Interviewer: The target is an N-acetyltransferase from Microbacteriaceae.

Its sequence: MRPLEHMFESRATTQPARRRGGEDGRMSDATVIPNEQAHHYDLTLDGKVIGHINYRDDGDRRVILHTKVDDDQTGQGYGTKLIVAALDDIRAKGKRAVTLCPMATAYVTKHDGYRDIVDPPHVLDS

The starting minibinder: NMTKKEKFYYNQLKALLKFMKPKSEKEFKEVMDQYFENLEDEKIKNKMAKKAREVFLEIKKEQQ

Structure prediction before any mutation:
């Protein structure tokens, strides 16, 4: 009687256990997925992209250019979710971040949790 | 005169334009439309649009 033991095996399959937090938990299920080919971070809900960050890399710096959340999805913290996920990914990749869009810059100005990886825009002069 | 907040946006716009290096009016407008899409303060938006055009023209002069 152990059909659920393998659900806690983090080495084999890690995804399914978290998705079971309720079949109608859509707002909590929006995820940010890196799309390196498109130079995006995509915010995805139910298989649909509902927002994104555009970036351009400059050496070891990832320059955040634009943050967009679809108009019918605004007001739910998704812009912040995108920005945090992007900054977390940039840190995980050992890169630096430069913000050249208002939403991302407002975030890093108000919160100091990413001060270790954020460079000012003038570093791009070369 | 620019406030401290306005000067911050101006420096960001200048860095953006120097980084993107738009070569035409069309490219400049595309960069600006993207940048201003998320800026909700209409006073800052209107003022910075004027400043951005000045920066674009200066950058083009420097490329001659």
């Amino acid at each position: 009687m152990r059909p659920l033991e393998h659900m806690f095996e983090s080495r084999a399959t890690t995804q399914p256990a978290r998705r079971r937090g309720g079949e109608d938990g859509r707002m909590s299920d929006a995820t940010v997925i890196p799309n390196e080919q498109a130079h995006h971070y995509d915010l995805t809900l139910d298989g649909k992209v509902i927002g994104h960050i555009n970036y351009r890399d400059d050496g070891d710096r990832r320059v955040i250019l634009h943050t967009k959340v679809d108009d019918d999805q605004t007001g739910q913290g998704y812009g912040t979710k995108l920005i945090v996920a992007a900054l977390d990914d940039i840190r995980a990749k050992g890169k630096r971040a430069v913000t050249l869009c208002p939403m991302a810059t407002a975030y890093v100005t108000k919160h100091d949790g990413y001060r270790d990886i954020v460079d000012p825009p003038h570093v791009l002069d070369s | 005169n620019m406030t401290k907040k306005e000067k911050f946006y101006y420096n960001q716009l200048k860095a953006l334009l120097k980084f993107m290096k738009p070569k035409s009016e069309k490219e400049f407008k595309e960069v600006m439309d993207q940048y201003f899409e998320n800026l909700e303060d209409e006073k800052i938006k209107n003022k910075m649009a004027k400043k951005a055009r000045e920066v674009f023209l200066e950058i083009k002069k420097e490329q001659q």

Designer: Every structure and binding outcome discussed here is a computer prediction, not a measurement.

Interviewer: The first design carries L16T, in the binder's first helix. How does it fare?

Designer: It ranks about level with the start, which remains the incumbent. Binder Leu16 rests against target Leu100, whereas the shorter threonine only grazes it. A few contacts elsewhere go too, including a hydrogen bond from binder Gln12 to the backbone of target Thr99, at no evident cost.

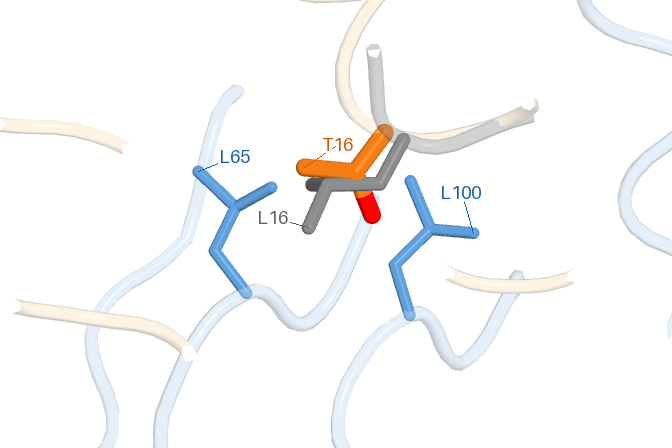
L16T near target Leu65 and Leu100, with the old side chain gray, the new one orange and target residues blue. Throughout, dashed lines are the polar contacts of just the one model drawn; the text follows the consensus of the predictions, so the two can differ.

Interviewer: What about A15M, one position earlier?

Designer: That comes out ahead in the prediction and becomes the incumbent. Binder Ala15 hardly reaches target Leu100 and Pro121, while methionine lies against target Pro121 and His122. The same outlying contacts disappear as with L16T, so the gain probably comes from a long, flexible side chain covering surface that a methyl group leaves open.

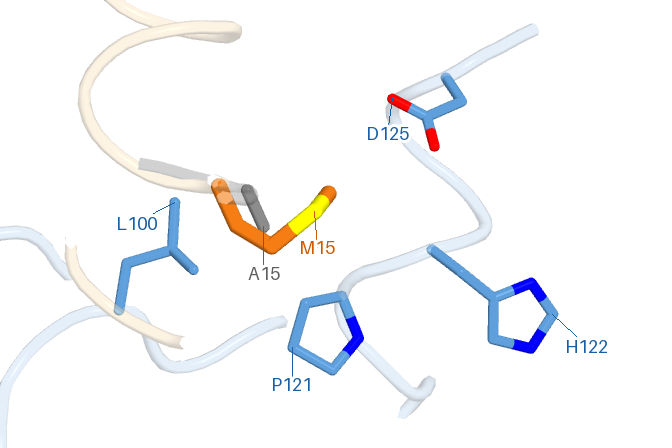
A15M beside target Leu100, Pro121, His122 and Asp125.

Interviewer: And Q12A, in the same helix?

Designer: It ranks far lower and is dropped. In the incumbent, binder Gln12 nestles against target Leu100 and Cys101 and hydrogen-bonds to Thr105 and the Cys101 backbone. Alanine keeps only a faint touch on Leu100. Packing and hydrogen bonds vanish together, so this design alone cannot say which matters more.

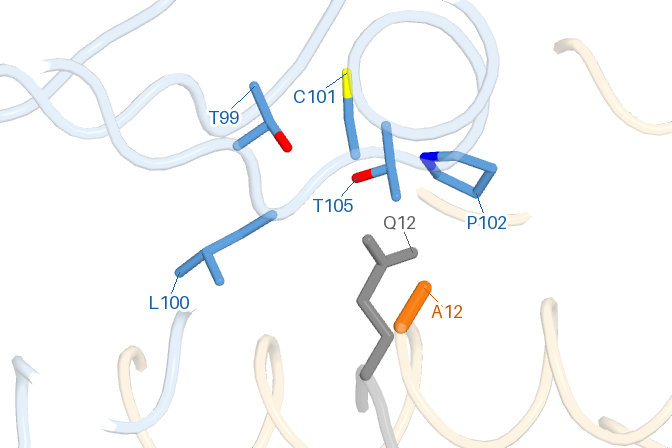
Q12A with target Thr99, Leu100, Cys101, Pro102 and Thr105.

Interviewer: Further along that helix, what does F19Y do?

Designer: It is expected to be a much weaker binder, so phenylalanine stays. Binder Phe19 sits among target Arg56, Asp58, Val63, Leu65, Leu100 and Leu124. Tyrosine keeps most of that packing and meets Asp58 with a hydrogen bond instead. Burying a hydroxyl can be costly, but the contacts do not explain so large a drop.

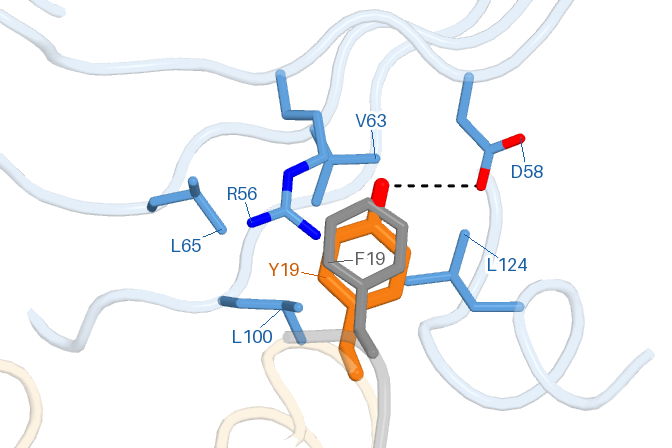
F19Y among target Arg56, Asp58, Val63, Leu65, Leu100 and Leu124.

Interviewer: How does Q12I compare with the incumbent?

Designer: It outperforms it in silico and is carried forward alongside A15M. Isoleucine gives up the glutamine's hydrogen bonds but fits against target Leu100, Cys101, Pro102 and Thr105. The binder also settles differently, its Phe8 reaching target Ala106 and its Asn38 regaining target Met103. I infer that nonpolar packing can more than replace those hydrogen bonds, and that alanine suffers from offering neither.

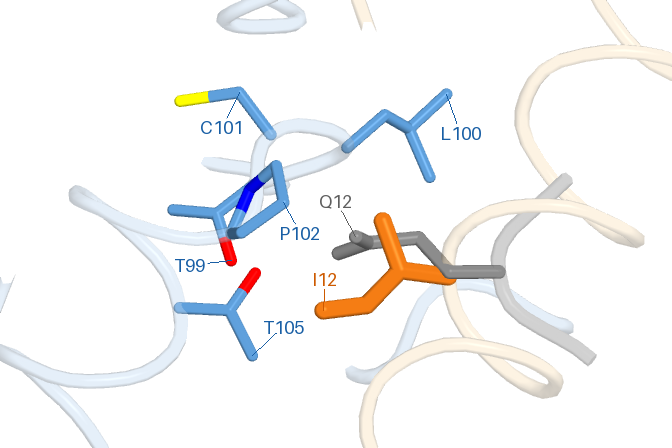
Q12I alongside target Thr99 through Pro102, and Thr105.

Interviewer: What happens with D41E, in a binder loop?

Designer: The ranking hardly moves, and the incumbent stands. Neither aspartate nor glutamate keeps up any contact with the target. Lengthening a side chain while preserving its charge plausibly matters little when it has no partner.

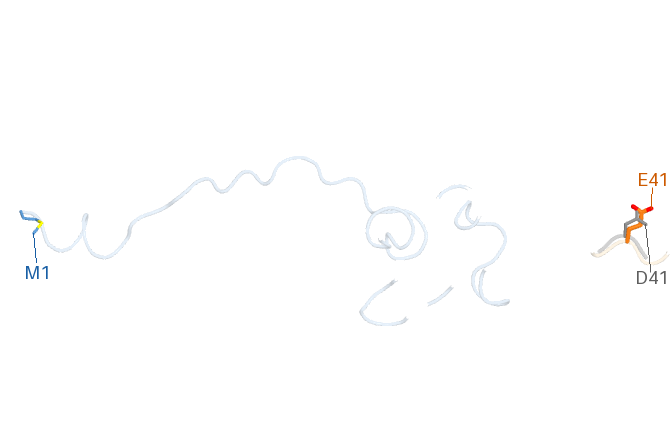
D41E shown with target Met1.

Interviewer: Back in the first helix, what about F8M?

Designer: It comes out behind in the prediction and is not kept. Binder Phe8 spans target Pro102, Thr105 and Ala106, but methionine reaches only Thr105. The backbone hydrogen bond from binder Gln34 to target His66 is also lost. A broad, flat ring seems to cover this helical surface better than a slender chain.

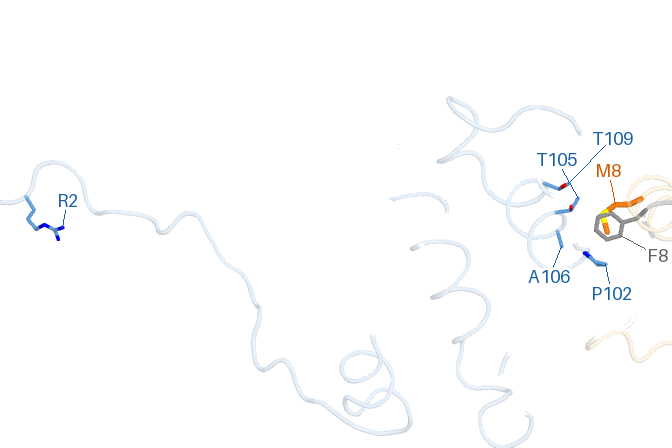
F8M near target Pro102, Thr105, Ala106 and Thr109.

Interviewer: And E37F, in the loop after the binder's second helix?

Designer: It roughly ties, so glutamate stays. Binder Glu37 lies against target His66 and Lys68, with a hydrogen bond to the first and a salt bridge to the second. Phenylalanine makes neither bond, though it touches both residues and adds target Val69. Binder Asn38 meanwhile loses its hold on target Thr67 and Met103. The added nonpolar surface may offset these losses.

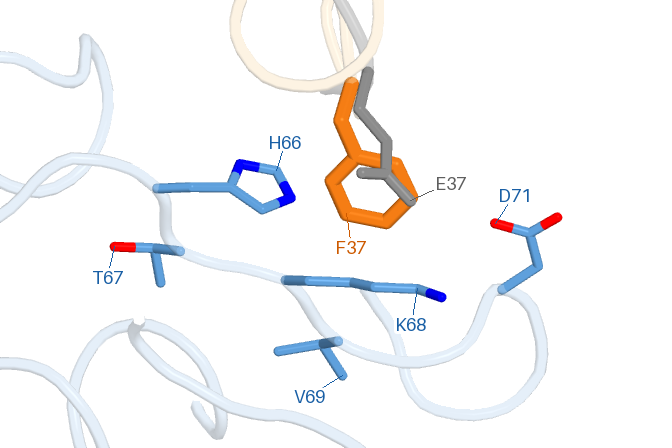
E37F beside target His66, Thr67, Lys68, Val69 and Asp71.

Interviewer: Where does F19A land?

Designer: Far lower in the ranking, and it is discarded. Removing the ring empties the site formed by target Val63, Leu65, Leu100, Leu124 and their charged neighbors, leaving just a backbone hydrogen bond to target Arg56. Binder Met20 loses touch with Arg56 as well. This suggests that the ring is a main hydrophobic anchor.

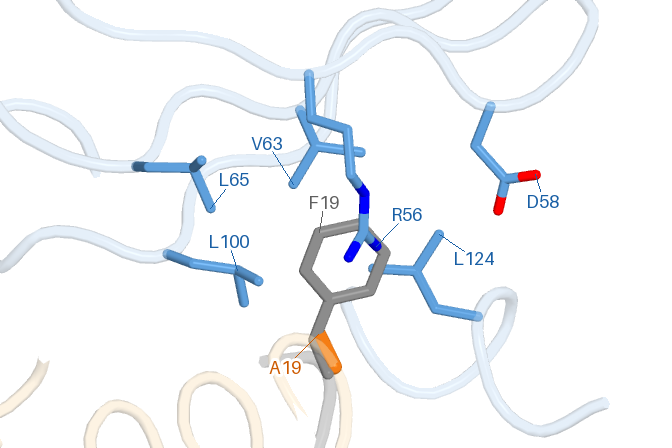
F19A with target Arg56, Asp58, Val63, Leu65, Leu100 and Leu124.

Interviewer: What does F19Y do on the present incumbent?

Designer: This time it ranks about the same, and phenylalanine is retained. Tyrosine again occupies the site and hydrogen-bonds to target Asp58. Elsewhere, binder Glu37 loses its hydrogen bond to target His66 and approaches the like-charged target Asp71. The two tyrosine designs differ only at binder position 12, so the altered seating that comes with Ile12 may accommodate the hydroxyl. A substitution's effect can depend on its background.

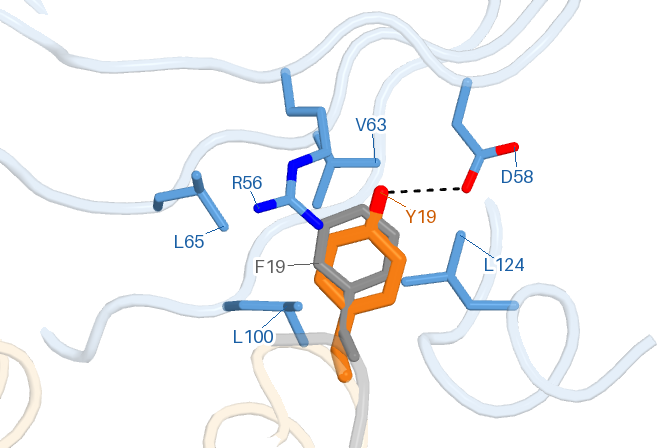
F19Y, drawn with target Arg56, Asp58, Val63, Leu65, Leu100 and Leu124.

Interviewer: How about Y9V, in the first helix?

Designer: It underperforms in silico, so tyrosine stays. Binder Tyr9 leans on target Pro102, while valine has no lasting contact, and binder Ile12 slips off that proline too. Aromatic rings pair well with proline rings, and valine is probably too short to stand in.

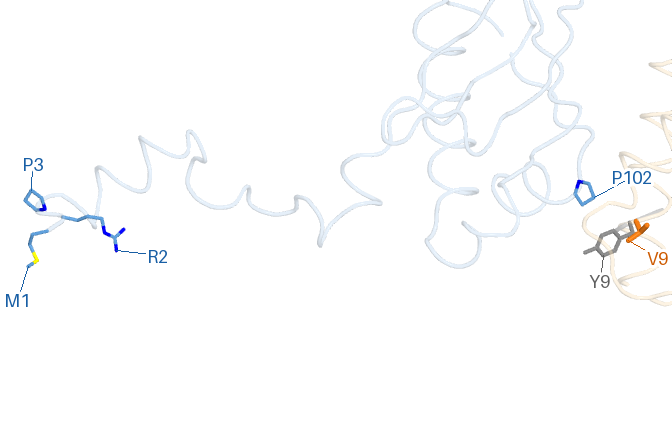
Y9V with target Met1, Arg2, Pro3 and Pro102.

Interviewer: What comes of N38W, in the loop after the second helix?

Designer: It is level in the prediction and is not adopted. Binder Asn38 touches target Met103 and hydrogen-bonds to the Thr67 backbone. Tryptophan does both and also reaches target Met1, Arg2, Leu4 and Val69. New salt bridges join binder Lys5 to target Glu5 and binder Lys18 to target Asp125. However, binder Gln34 and Glu37 lose their hydrogen bonds to target His66, so gains and losses may cancel.

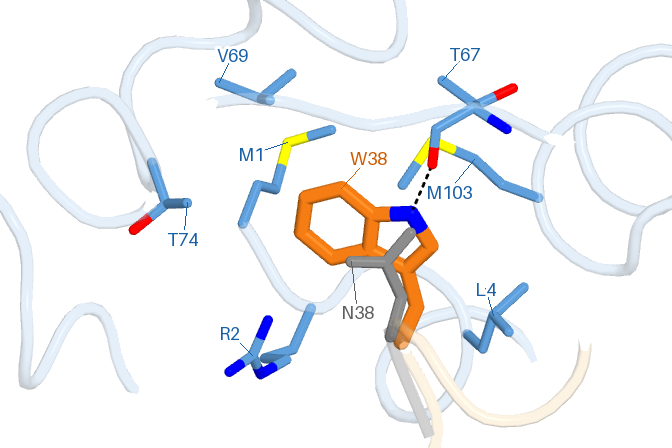
N38W among target Met1, Arg2, Leu4, Thr67, Val69 and Met103.

Interviewer: And M20F, in the first helix?

Designer: That design is expected to be a weaker binder, and methionine remains. Both side chains sit against target Arg56 and Leu65, so the contacts offer no explanation. A rigid ring may simply fit less comfortably than a chain that can bend.

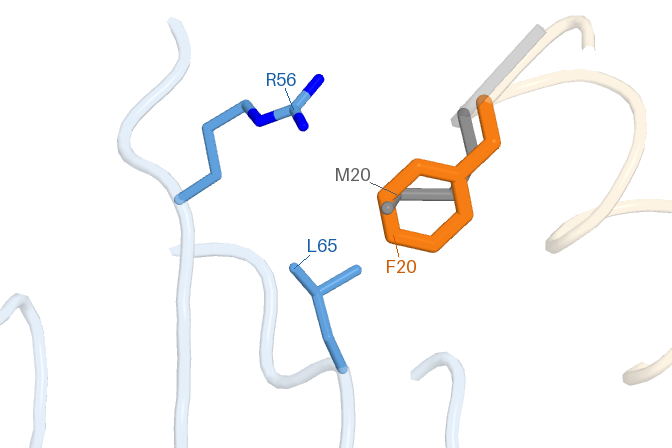
M20F next to target Arg56 and Leu65.

Interviewer: What is the result for I12F?

Designer: It falls far behind in the prediction and is set aside. Phenylalanine meets the same target residues as isoleucine: Leu100, Cys101, Pro102 and Thr105. Its neighbors rearrange, though. Binder Phe8 loses target Thr105 and Ala106, and binder Leu16 moves from target Leu100 to Leu65. Despite a few new contacts elsewhere, the ring appears too bulky for the surrounding packing.

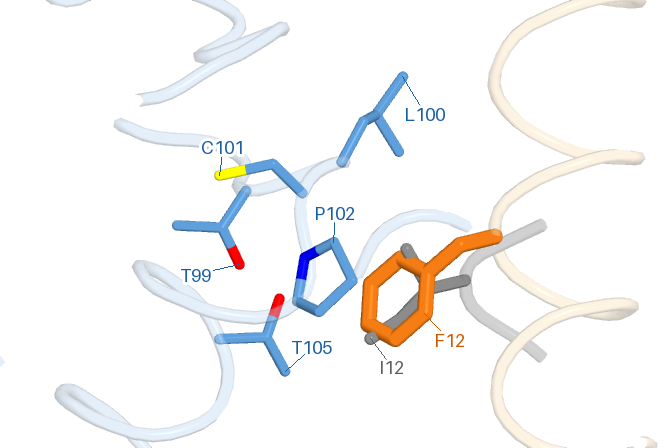
I12F beside target Thr99, Leu100, Cys101, Pro102 and Thr105.

Interviewer: Near the beginning of that helix, how does K5P do?

Designer: It ranks much the same, leaving the incumbent in place. Neither residue engages the target consistently. Proline usually disrupts a helix but is often tolerated in the first turn, which may be why it costs nothing evident here.

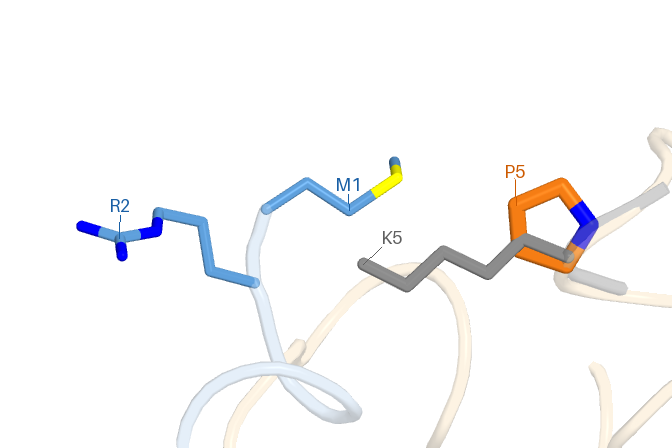
K5P shown with target Met1 and Arg2.

Interviewer: What about M15K?

Designer: It performs comparably in silico, and methionine is kept. In this incumbent, binder Met15 contacts target Pro121. Lysine preserves that, adds target His122 and forms a salt bridge with Asp125. Both residues offer a long, flexible chain, so reach seems to be what counts. Salt bridges exposed to water often add little.

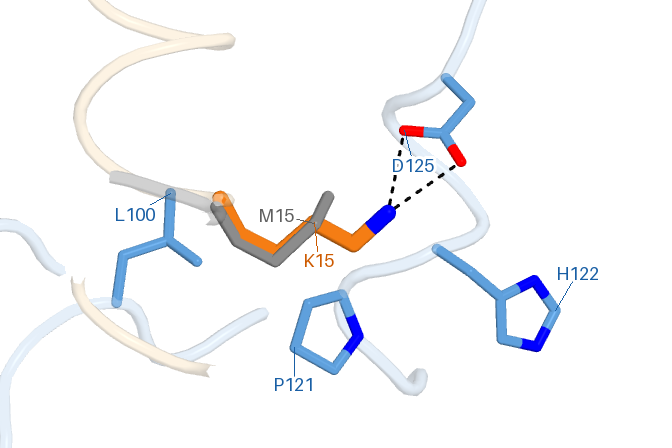
M15K near target Leu100, Pro121, His122 and Asp125.

Interviewer: And I12L?

Designer: The two come out about even, so isoleucine stays. Leucine covers the same target Leu100, Cys101, Pro102 and Thr105, although binder Phe8 loses target Ala106 and binder Asn38 loses target Met103. Size and nonpolar character apparently matter more here than where the side chain branches.

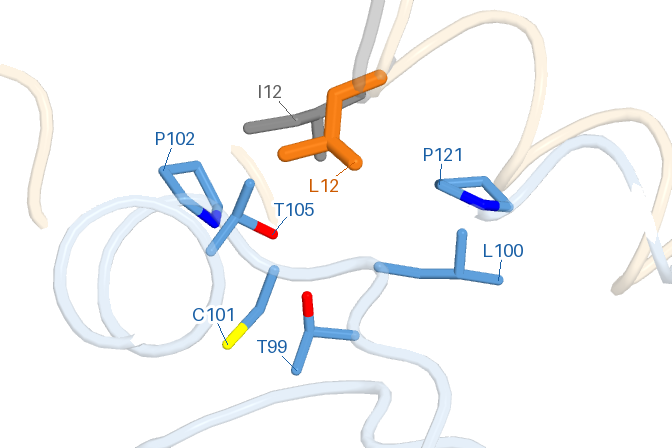
I12L with target Thr99 through Pro102, Thr105 and Pro121.

Interviewer: How does N38H fare?

Designer: It ranks higher and joins A15M and Q12I in the incumbent. Histidine keeps the contact with target Met103, settles against Val69, and hydrogen-bonds to the backbone of Val69 instead of Thr67. Binder Gln34 and Glu37 lose their hydrogen bonds to target His66, and Glu37 nears the like-charged target Asp71. Tryptophan also reaches Val69 without any gain, so the benefit may lie in the new backbone bond from a compact ring.

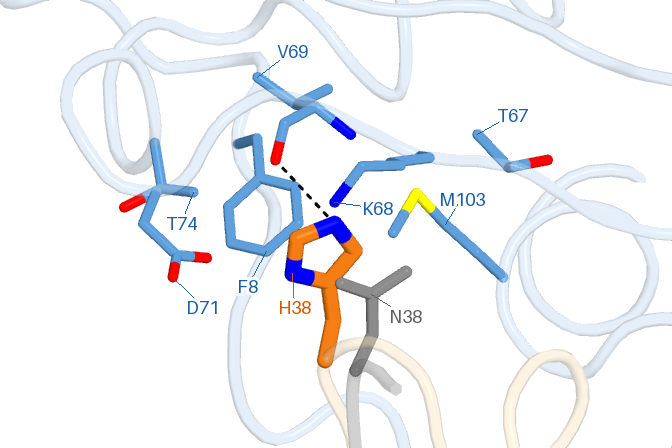
N38H among target Thr67, Lys68, Val69, Asp71 and Met103.

Interviewer: What does I12T do?

Designer: It underperforms by a wide margin in silico and is rejected. Threonine keeps target Thr105 but loses Leu100, Cys101 and Pro102, and the binder changes its seating. The hydrogen bonds to target His66 return and binder Lys18 pairs with target Asp125, without making up the difference. Threonine branches like isoleucine but is probably too small and polar for this patch.

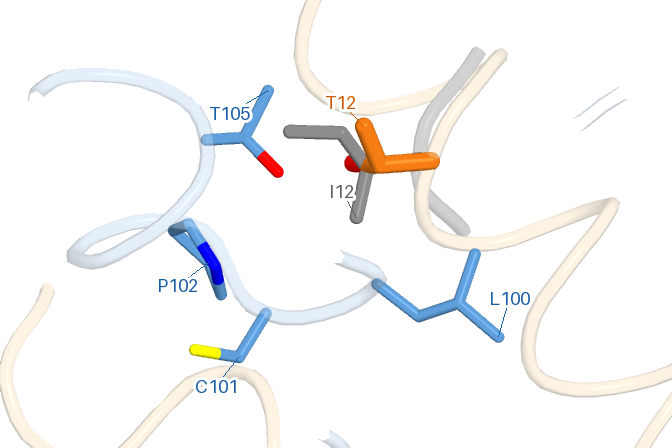
I12T beside target Leu100, Cys101, Pro102 and Thr105.

Interviewer: Which design is best overall?

Designer: The one carrying Q12I/A15M/N38H. It ranks far higher than the start, and its interface is predicted with confidence.

Its sequence: NMTKKEKFYYNILKMLLKFMKPKSEKEFKEVMDQYFEHLEDEKIKNKMAKKAREVFLEIKKEQQ

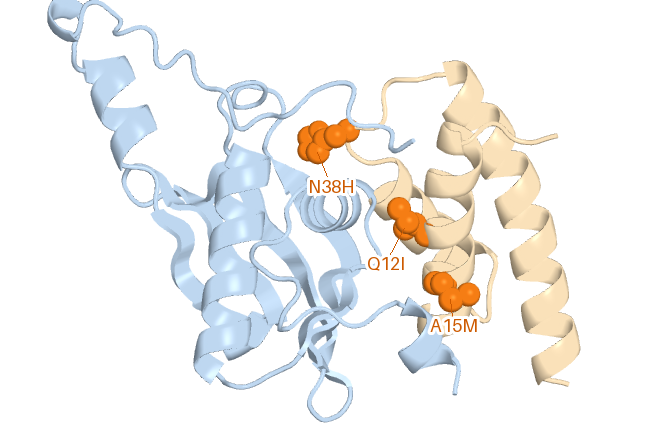
The whole final complex, with the target pale blue, the binder pale orange and the Q12I/A15M/N38H side chains as orange spheres.

Interviewer: So what does this target want from a binder?

Designer: The predictions favor a largely nonpolar helix face with two anchors. Binder position 12 does best with a medium aliphatic side chain, isoleucine or leucine, against target Leu100 through Pro102 and Thr105. Binder position 19 calls for an aromatic ring among target Val63, Leu65, Leu100 and Leu124, with phenylalanine more dependable than tyrosine.

Around these, the predictions favor aromatics at binder positions 8 and 9 near target Pro102, a long chain at 15 reaching target Pro121, methionine over phenylalanine at 20, and histidine at 38 bonding to the backbone of target Val69. Binder positions 5, 16, 37 and 41 tolerate the substitutions tried. The predicted things to avoid are alanine, threonine or phenylalanine at 12 and loss of the rings at 8, 9 or 19. Extra contacts or salt bridges alone do not reliably lift a design's ranking.